Biochemist: The target is the stress-response A/B barrel domain-containing protein from Actinomycetes.

Target sequence: MIRNVVLGRIDPDATEEVRFGLDTGLLGLAGMRPAGLVGPMRIGFDAGLREGGWSFAITNDWVDAAAYQAYDVDPEHGEFRALVGRACLEVARVQFETPDLPPDDHDPALPTDPEPLGL

Starting nanobody: QVQLVESGGGLVQPGGSLRLSCAASGSIAYMLEVGWYRQAPGEQRESVASMGFSGRIQYADSVKGRFTISRDNAKNTVALQMNSLKPEDTAVYYCHALRLFGRTKTDYWGQGTQVTVSS

Here is the predicted structure of the unmutated complex.
Amino acid sequence: MIRNVVLGRIDPDATEEVRFGLDTGLLGLAGMRPAGLVGPMRIGFDAGLREGGWSFAITNDWVDAAAYQAYDVDPEHGEFRALVGRACLEVARVQFETPDLPPDDHDPALPTDPEPLGL
Amino acid sequence: QVQLVESGGGLVQPGGSLRLSCAASGSIAYMLEVGWYRQAPGEQRESVASMGFSGRIQYADSVKGRFTISRDNAKNTVALQMNSLKPEDTAVYYCHALRLFGRTKTDYWGQGTQVTVSS
């Protein structure tokens, strides 16, 4: 299984338009359900527990590298990624192998809302 | 469906304070935006304060430094603390939420609460 981790540092000087794009992009990513995704798309904002942290993190898990690679080049993903990237001074990425397949840890009832994103 | 219900309006003297609260019947955690609008008689409805998914906050110029928006995702509430009230703040105040579903935006509105600042 492949775990993808993306960290972003929000540009404090980003315009209101760019910040609106950040919110749109993050919610767009959170709503995606690509083939080979294991569990939910996760987005979290820094909780302020330590100084010098990043502004937010995105995590998602994939059955294999091929599933991640298909997601990486997906045009819908690319559109949302561009919106997020415009809002950031810096973005860091890692994709690593995990020996676990955690079905109970990654099975929220995501598709139960009649509208995508059930938000 | 999300239903929004405002409370906390009323009559107050100039220089006074009020706290508006908006109770949502569903989750507001993943709304693209939540906030407050107001409409005085014969006027167009105008944005007063808003908060985005990533915590971006905007205020109308006329209320900056006097009004504070806050959100409690666990309680599904949005609040507007209004200090140093002026007669010009007299209006019906509406709670608003904006949901993003794919590329479609859906607005939710409360029925409004009257704020009257007597001269």
């Amino acid at each position: 299984m492949i775990r993808n981790v993306v960290l972003g540092r929000i540009d404090p000087d980003a315009t209101e338009e760019v910040r609106f794009g950040l919110d749109t992009g993050l919610l767009g990513l959170a709503g995606m359900r690509p083939a080979g995704l294991v569990g939910p798309m996760r987005i979290g904002f820094d909780a302020g527990l330590r100084e010098g942290g990043w502004s937010f993190a995105i995590t998602n898990d994939w059955v294999d590298a091929a599933a991640y690679q298909a997601y990486d080049v997906d045009p819908e993903h690319g559109e949302f990624r561009a919106l997020v990237g415009r809002a950031c001074l810096e973005v860091a990425r890692v994709q690593f192998e995990t020996p676990d397949l955690p079905p109970d840890d990654h099975d929220p009832a995501l598709p139960t809302d009649p509208e995508p994103l059930g938000l | 469906q999300v239903q929004l219900v405002e409370s906390g309006g009323g009559l107050v003297q100039p220089g006074g304070s009020l706290r508006l609260s908006c109770a949502a019947s569903g989750s507001i955690a993943y709304m693209l935006e939540v906030g407050w609008y107001r409409q005085a008689p014969g006027e167009q409805r105008e944005s007063v304060a808003s908060m985005g998914f990533s915590g971006r906050i905007q205020y109308a110029d006329s209320v900056k430094g006097r009004f504070t928006i806050s959100r409690d995702n666990a309680k599904n509430t949005v609040a507007l603390q209004m200090n140093s009230l002026k007669p010009e703040d007299t209006a019906v105040y509406y709670c608003h939420a904006l949901r993003l579903f794919g590329r479609t935006k859906t607005d939710y509105w409360g029925q409004g609460t009257q704020v009257t600042v007597s001269s």

Structural biologist: Every structure and outcome here is computed from predicted complexes rather than measured.

Biochemist: The first step is S54G in the nanobody's CDR2, numbering sequentially along each chain. What happens?

Structural biologist: Predicted affinity falls against the starting design, which remains our template. The binder's Ser54 hydrogen-bonds to Arg19 and Asp23 on a target helix and rests against Phe45 on a strand. Glycine keeps only the backbone bond to Asp23, so the small hydroxyl side chain appears to do real work.

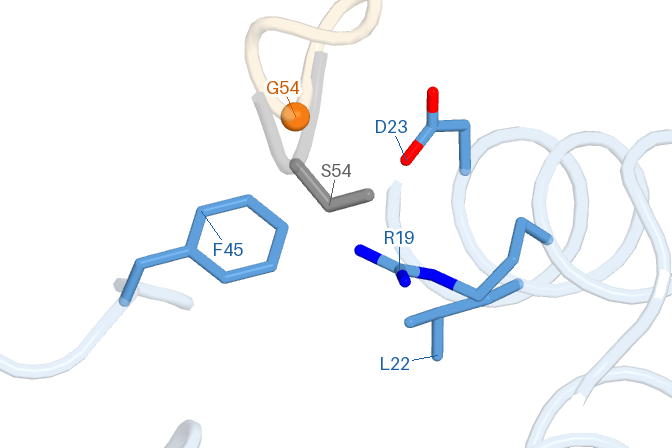
S54G beside target Arg19, Asp23 and Phe45, with the old side chain gray, the new one orange and target residues blue. In every panel, a dashed line is a polar contact in that particular model; some don't hold up in repeat predictions, and the text doesn't count them.

Biochemist: What about L100R, in CDR3?

Structural biologist: It underperforms in silico. Leu100 sits against the target's Thr24, whereas arginine only grazes Thr24 and Phe80, and the pose shifts. A charged side chain probably suits this largely nonpolar patch poorly.

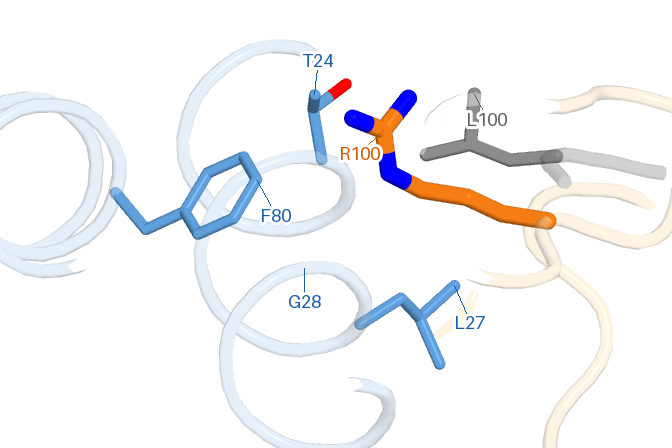
L100R with target Thr24, Leu27 and Phe80.

Biochemist: And G52P together with F53I, in CDR2?

Structural biologist: Predicted affinity falls sharply, and the complex has no reliable placement. Gly52 hardly reaches the target, but Phe53 lies against its Asp23, Leu26, Leu27 and Phe45, with a backbone hydrogen bond to Asp23. Proline could distort the loop, or isoleucine could fill that site badly; this step cannot separate the two.

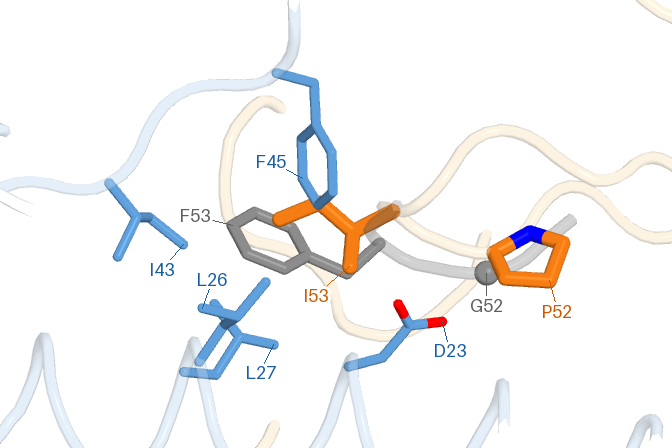
G52P and F53I near target Asp23, Leu26, Leu27 and Phe45.

Biochemist: Suppose we pair F53L with M31I in CDR1.

Structural biologist: The pair underperforms in silico. Leu53 keeps the backbone bond and most of the ring's neighbors but loses the target's Leu26. In a shifted pose, the binder's Ile31, Leu53 and Val34 meet Gly118, Leu117 and Leu119 in the target's tail. Those additions evidently don't compensate, though either change could be responsible.

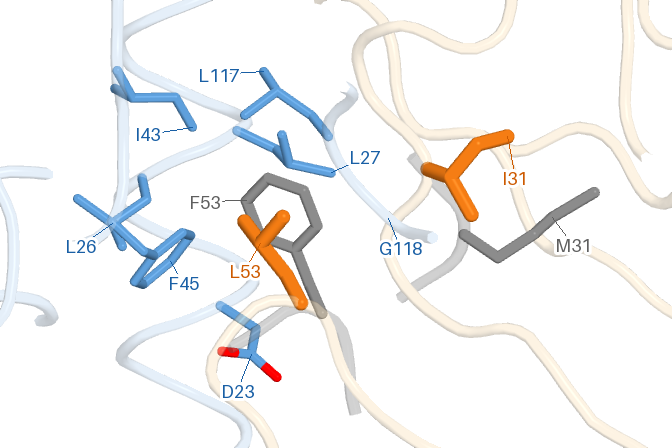
M31I and F53L with target Leu26, Leu27, Phe45, Leu117 and Gly118.

Biochemist: How does L32F fare, in CDR1?

Structural biologist: Predicted affinity is essentially unchanged, so we keep the template. Leu32 touches the target's Phe20, Asp23 and Leu27, and phenylalanine adds Thr24. The pose moves, bringing the binder's Tyr30 to target Ala109 and Leu110 while its Lys105 leaves target Phe20. There seems to be room for a ring, but no net reward.

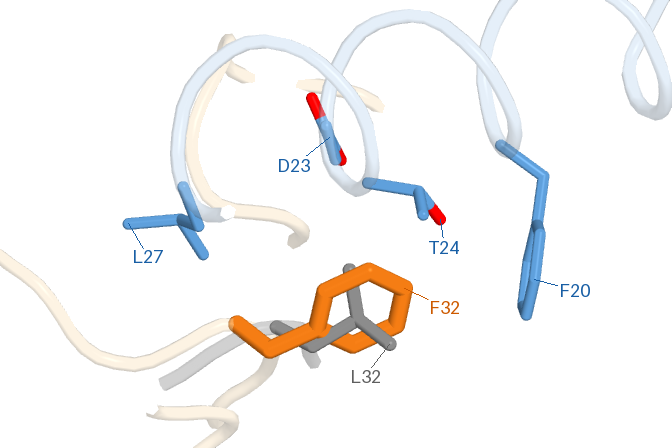
L32F beside target Phe20, Asp23, Thr24 and Leu27.

Biochemist: What does F53D do?

Structural biologist: It underperforms badly in silico, with no dependable pose. Aspartate takes the ring away from the target's Leu26, Leu27 and Phe45 and would put a negative charge near its Asp23. Lost hydrophobic burial and repulsion are both plausible causes.

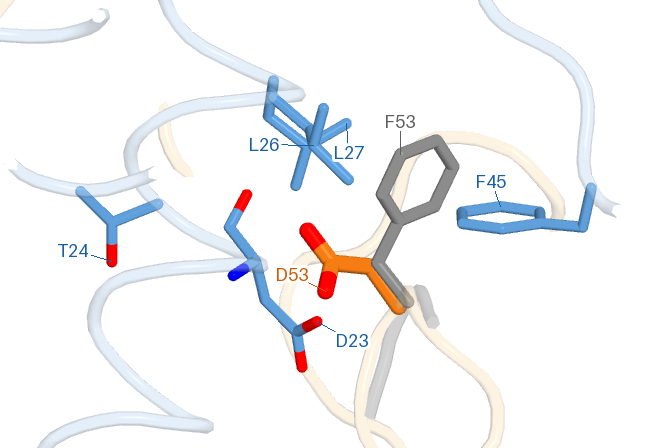
F53D laid onto the template's pose, with target Asp23, Leu26, Leu27 and Phe45.

Biochemist: Back in CDR3, what about L100F?

Structural biologist: Predicted affinity rises, and this becomes the template. Phe100 keeps leucine's contact with target Thr24 and extends to Leu27 and Phe80. The binder's Arg103, already paired with target Glu79, gains a salt bridge to Glu76. A broad nonpolar ring seems to span the two helical segments better than leucine or arginine does.

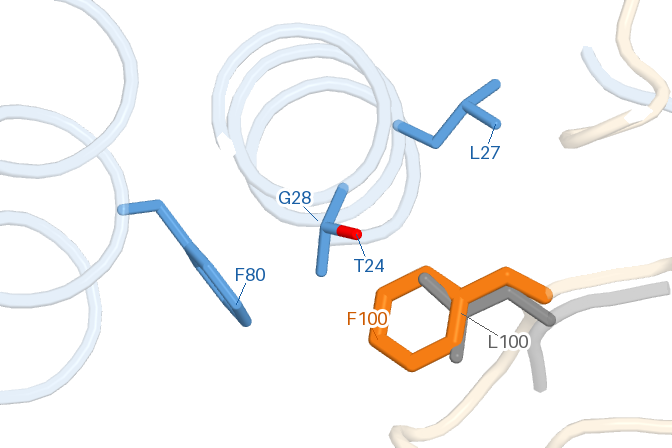
L100F with target Thr24, Leu27 and Phe80.

Biochemist: With Phe100 in place, how does G52A do?

Structural biologist: It underperforms the template in silico. Alanine, like glycine, only brushes target Asp23, but the pose shifts. The binder's Phe53 loses its backbone bond to Asp23, Phe100 leaves Phe80, and Lys105 leaves Phe20, although Tyr30 finds new partners. The loop may need glycine's small size or backbone freedom, which would also fit the proline result.

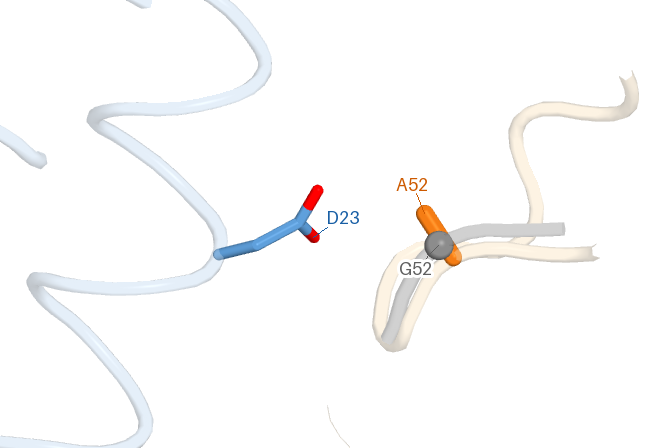
G52A next to target Asp23.

Biochemist: Next, F53I combined with R103I in CDR3?

Structural biologist: Predicted affinity drops steeply, and no convincing complex emerges. The template's Phe53 ring, which now also touches target Ile43, is gone, and so is the charge that pairs Arg103 with Glu76 and Glu79. Either loss could matter, and I can't apportion the damage.

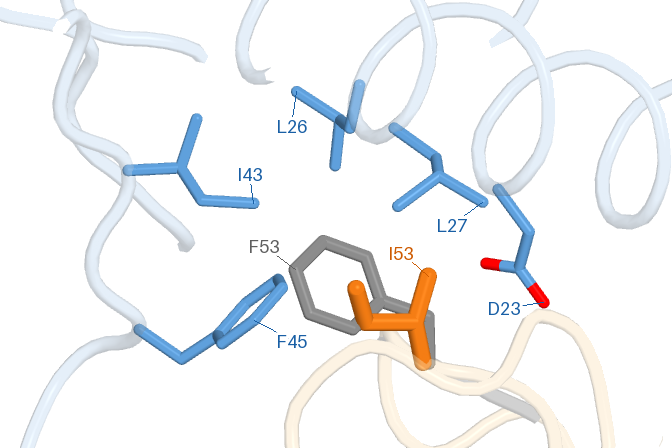
F53I with target Asp23, Leu26, Leu27, Ile43 and Phe45.

Biochemist: And F53A by itself?

Structural biologist: It underperforms by a wide margin in silico. Ala53 retains the backbone bond to target Asp23 and a contact with Phe45, but no longer reaches Leu26, Leu27 or Ile43. The pose shifts, and Phe100 loses target Phe80. The backbone bond alone looks insufficient, suggesting that the ring anchors the loop by filling this hydrophobic site.

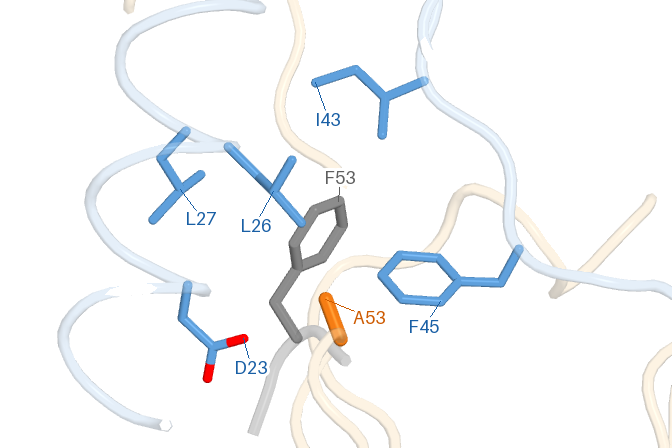
F53A with target Asp23, Leu26, Leu27, Ile43 and Phe45.

Biochemist: What comes of Y30L and L32I, both in CDR1?

Structural biologist: There is a large fall in predicted affinity. Locally things look reasonable: Leu30 meets target Leu27 more closely than this template's tyrosine does, and Ile32 adds Thr24 to leucine's contacts. However, the pose moves and Phe100 parts from target Phe80. The contacts don't fully explain a fall this large.

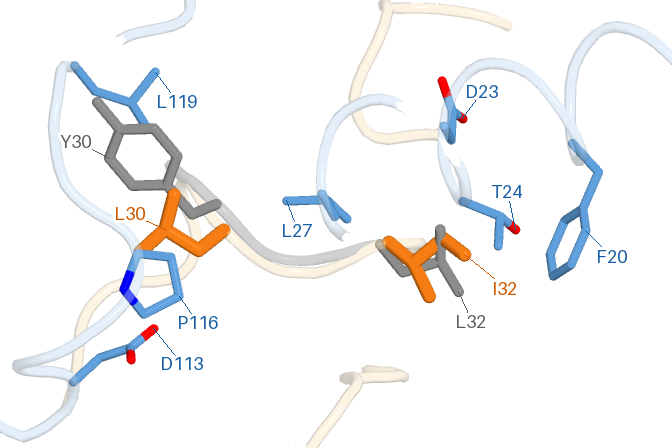
Y30L and L32I with target Phe20, Asp23, Thr24 and Leu27.

Biochemist: What if L32I comes with R99K in CDR3 instead?

Structural biologist: That underperforms in silico too, though less severely. Neither arginine nor lysine at 99 holds a steady target contact. Ile32 again adds target Thr24, and Phe100 again loses Phe80. Isoleucine's branching close to the backbone may disturb how the loops sit, but it is never tested alone.

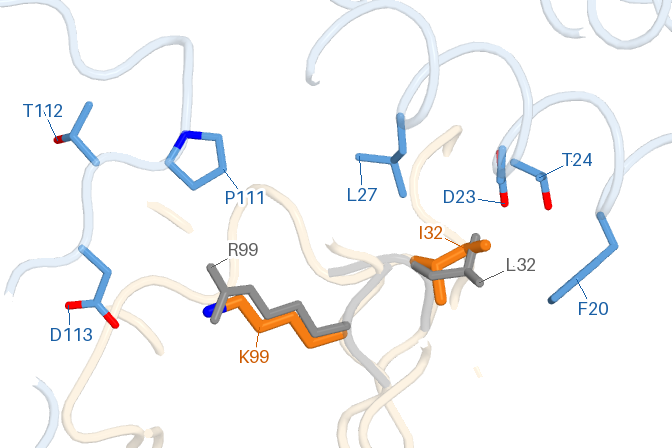
L32I and R99K with target Phe20, Asp23, Thr24 and Leu27.

Biochemist: How about Y30S with E33R, in CDR1?

Structural biologist: The pair outperforms the template in silico, and both changes carry forward. Ser30 only skims target Leu27, as tyrosine does. Glu33 has no stable partner on the target, and Arg33 just brushes Phe20. The contacts don't account for the gain. Replacing a negative charge with a positive one might suit this acidic target, but neither change is isolated.

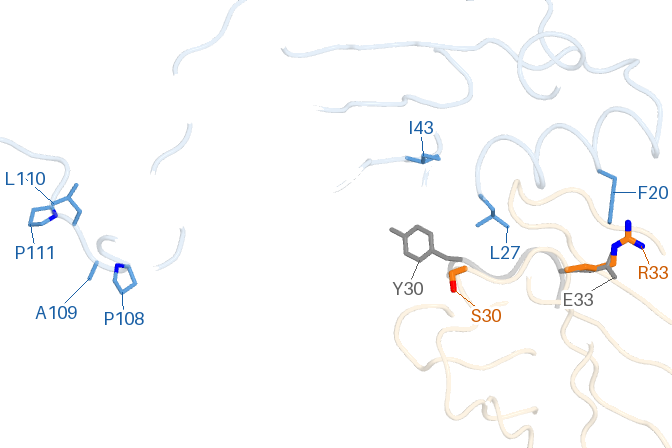
Y30S and E33R with target Phe20, Leu27 and Ile43.

Biochemist: From there, S30R?

Structural biologist: Predicted affinity holds about level, and Ser30 stays. Arginine makes only glancing contact with target Leu27 and Ile43. Since such different side chains fare alike, position 30 probably lies at the edge of the interface.

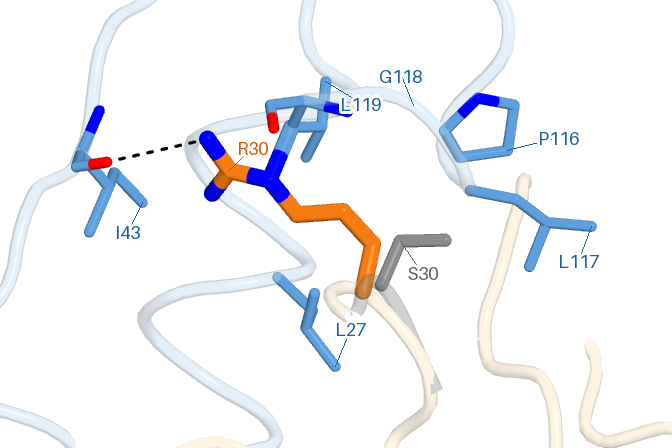
S30R near target Leu27 and Ile43.

Biochemist: What happens with R56Y, I57L and Q58V in CDR2, plus K105F in CDR3?

Structural biologist: Predicted affinity rises, and all four enter the template. Arg56 forms a salt bridge with target Glu16 and a hydrogen bond to the backbone of Ala14, but sits near the like-charged Arg19. Tyr56 gives up those bonds and lies against Glu16 and Arg19 without the repulsion. Val58 keeps glutamine's contact with Glu16, while position 57 has no steady contact either way.

Phe105 replaces lysine against target Phe20, plausibly a better match for an aromatic neighbor. The pose shifts, and Phe100 loses Leu27. The credit belongs to the set as a whole.

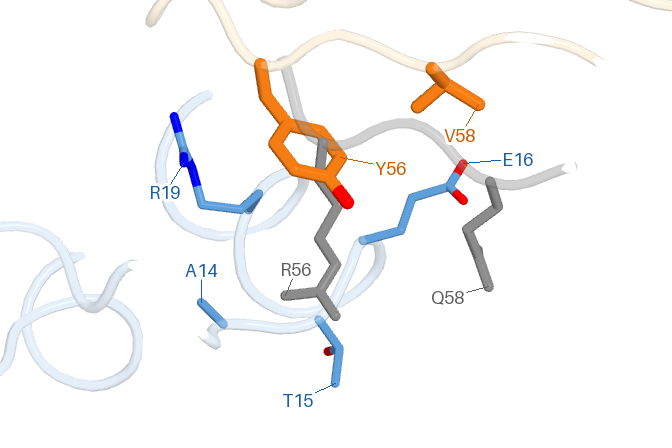
R56Y and Q58V with target Ala14, Glu16 and Arg19.

Biochemist: And G26R in CDR1 with Y56K?

Structural biologist: They underperform heavily in silico, so the template stands. Position 26 makes no lasting target contact with either residue. Lys56 loses tyrosine's contact with target Glu16 and remains beside Arg19 as the pose shifts. Restoring a positive charge there may be costly, though replacing Gly26 could also alter the binder's loop.

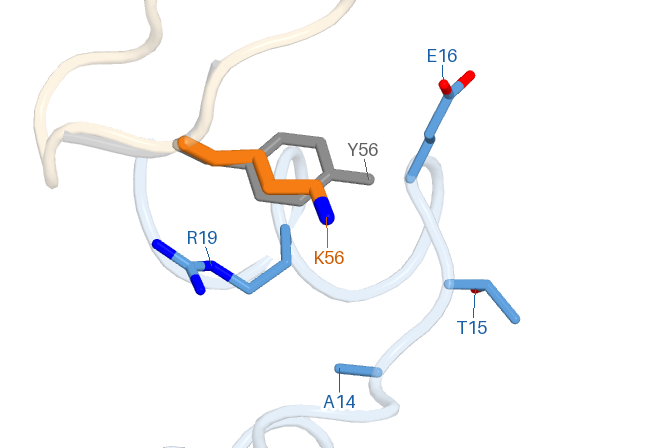
Y56K with target Glu16 and Arg19.

Biochemist: Which design comes out best overall?

Structural biologist: The one carrying Y30S, E33R, R56Y, I57L, Q58V, L100F and K105F. It far outperforms the start in silico, with a confidently predicted interface.

Final nanobody: QVQLVESGGGLVQPGGSLRLSCAASGSIASMLRVGWYRQAPGEQRESVASMGFSGYLVYADSVKGRFTISRDNAKNTVALQMNSLKPEDTAVYYCHALRFFGRTFTDYWGQGTQVTVSS

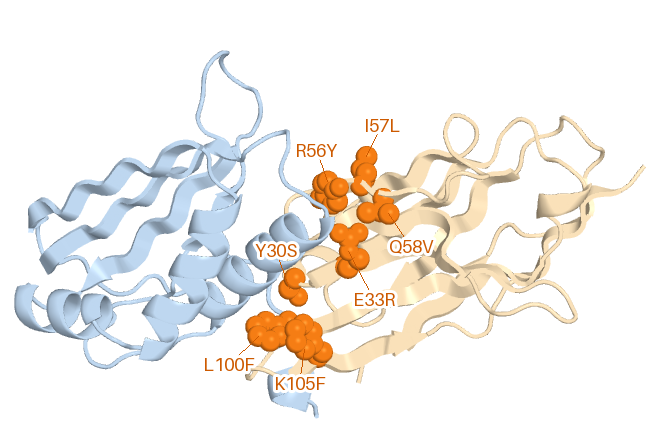
The final complex, with the target pale blue, the binder pale orange and side chains that differ from the start as orange spheres.

Biochemist: So what does this target want from a binder?

Structural biologist: The predictions favor a hydrophobic grip on the helix running from target Glu16 to Leu27, secured by polar contacts. Binder position 53 wants phenylalanine against Leu26, Leu27 and Phe45, flanked by glycine at 52 and by serine at 54 bonding to Arg19 and Asp23. Position 100 favors an aromatic ring reaching Thr24 and Phe80, and position 32 accepts leucine or phenylalanine.

The best model also covers target Phe20 with binder Leu98 and Phe105, sets Tyr56 and Val58 against Glu16, pairs Arg103 with Glu76 and Glu79, and carries Arg33 near Phe20. Their individual contributions are less certain.

The predictions argue against shrinking or charging position 53, enlarging 52, removing the serine at 54, or putting arginine at 100. Isoleucine at 32 and lysine at 56 are suspect, though seen only in combinations. Extra contacts at the rim are no reason to accept a change that loosens these central ones.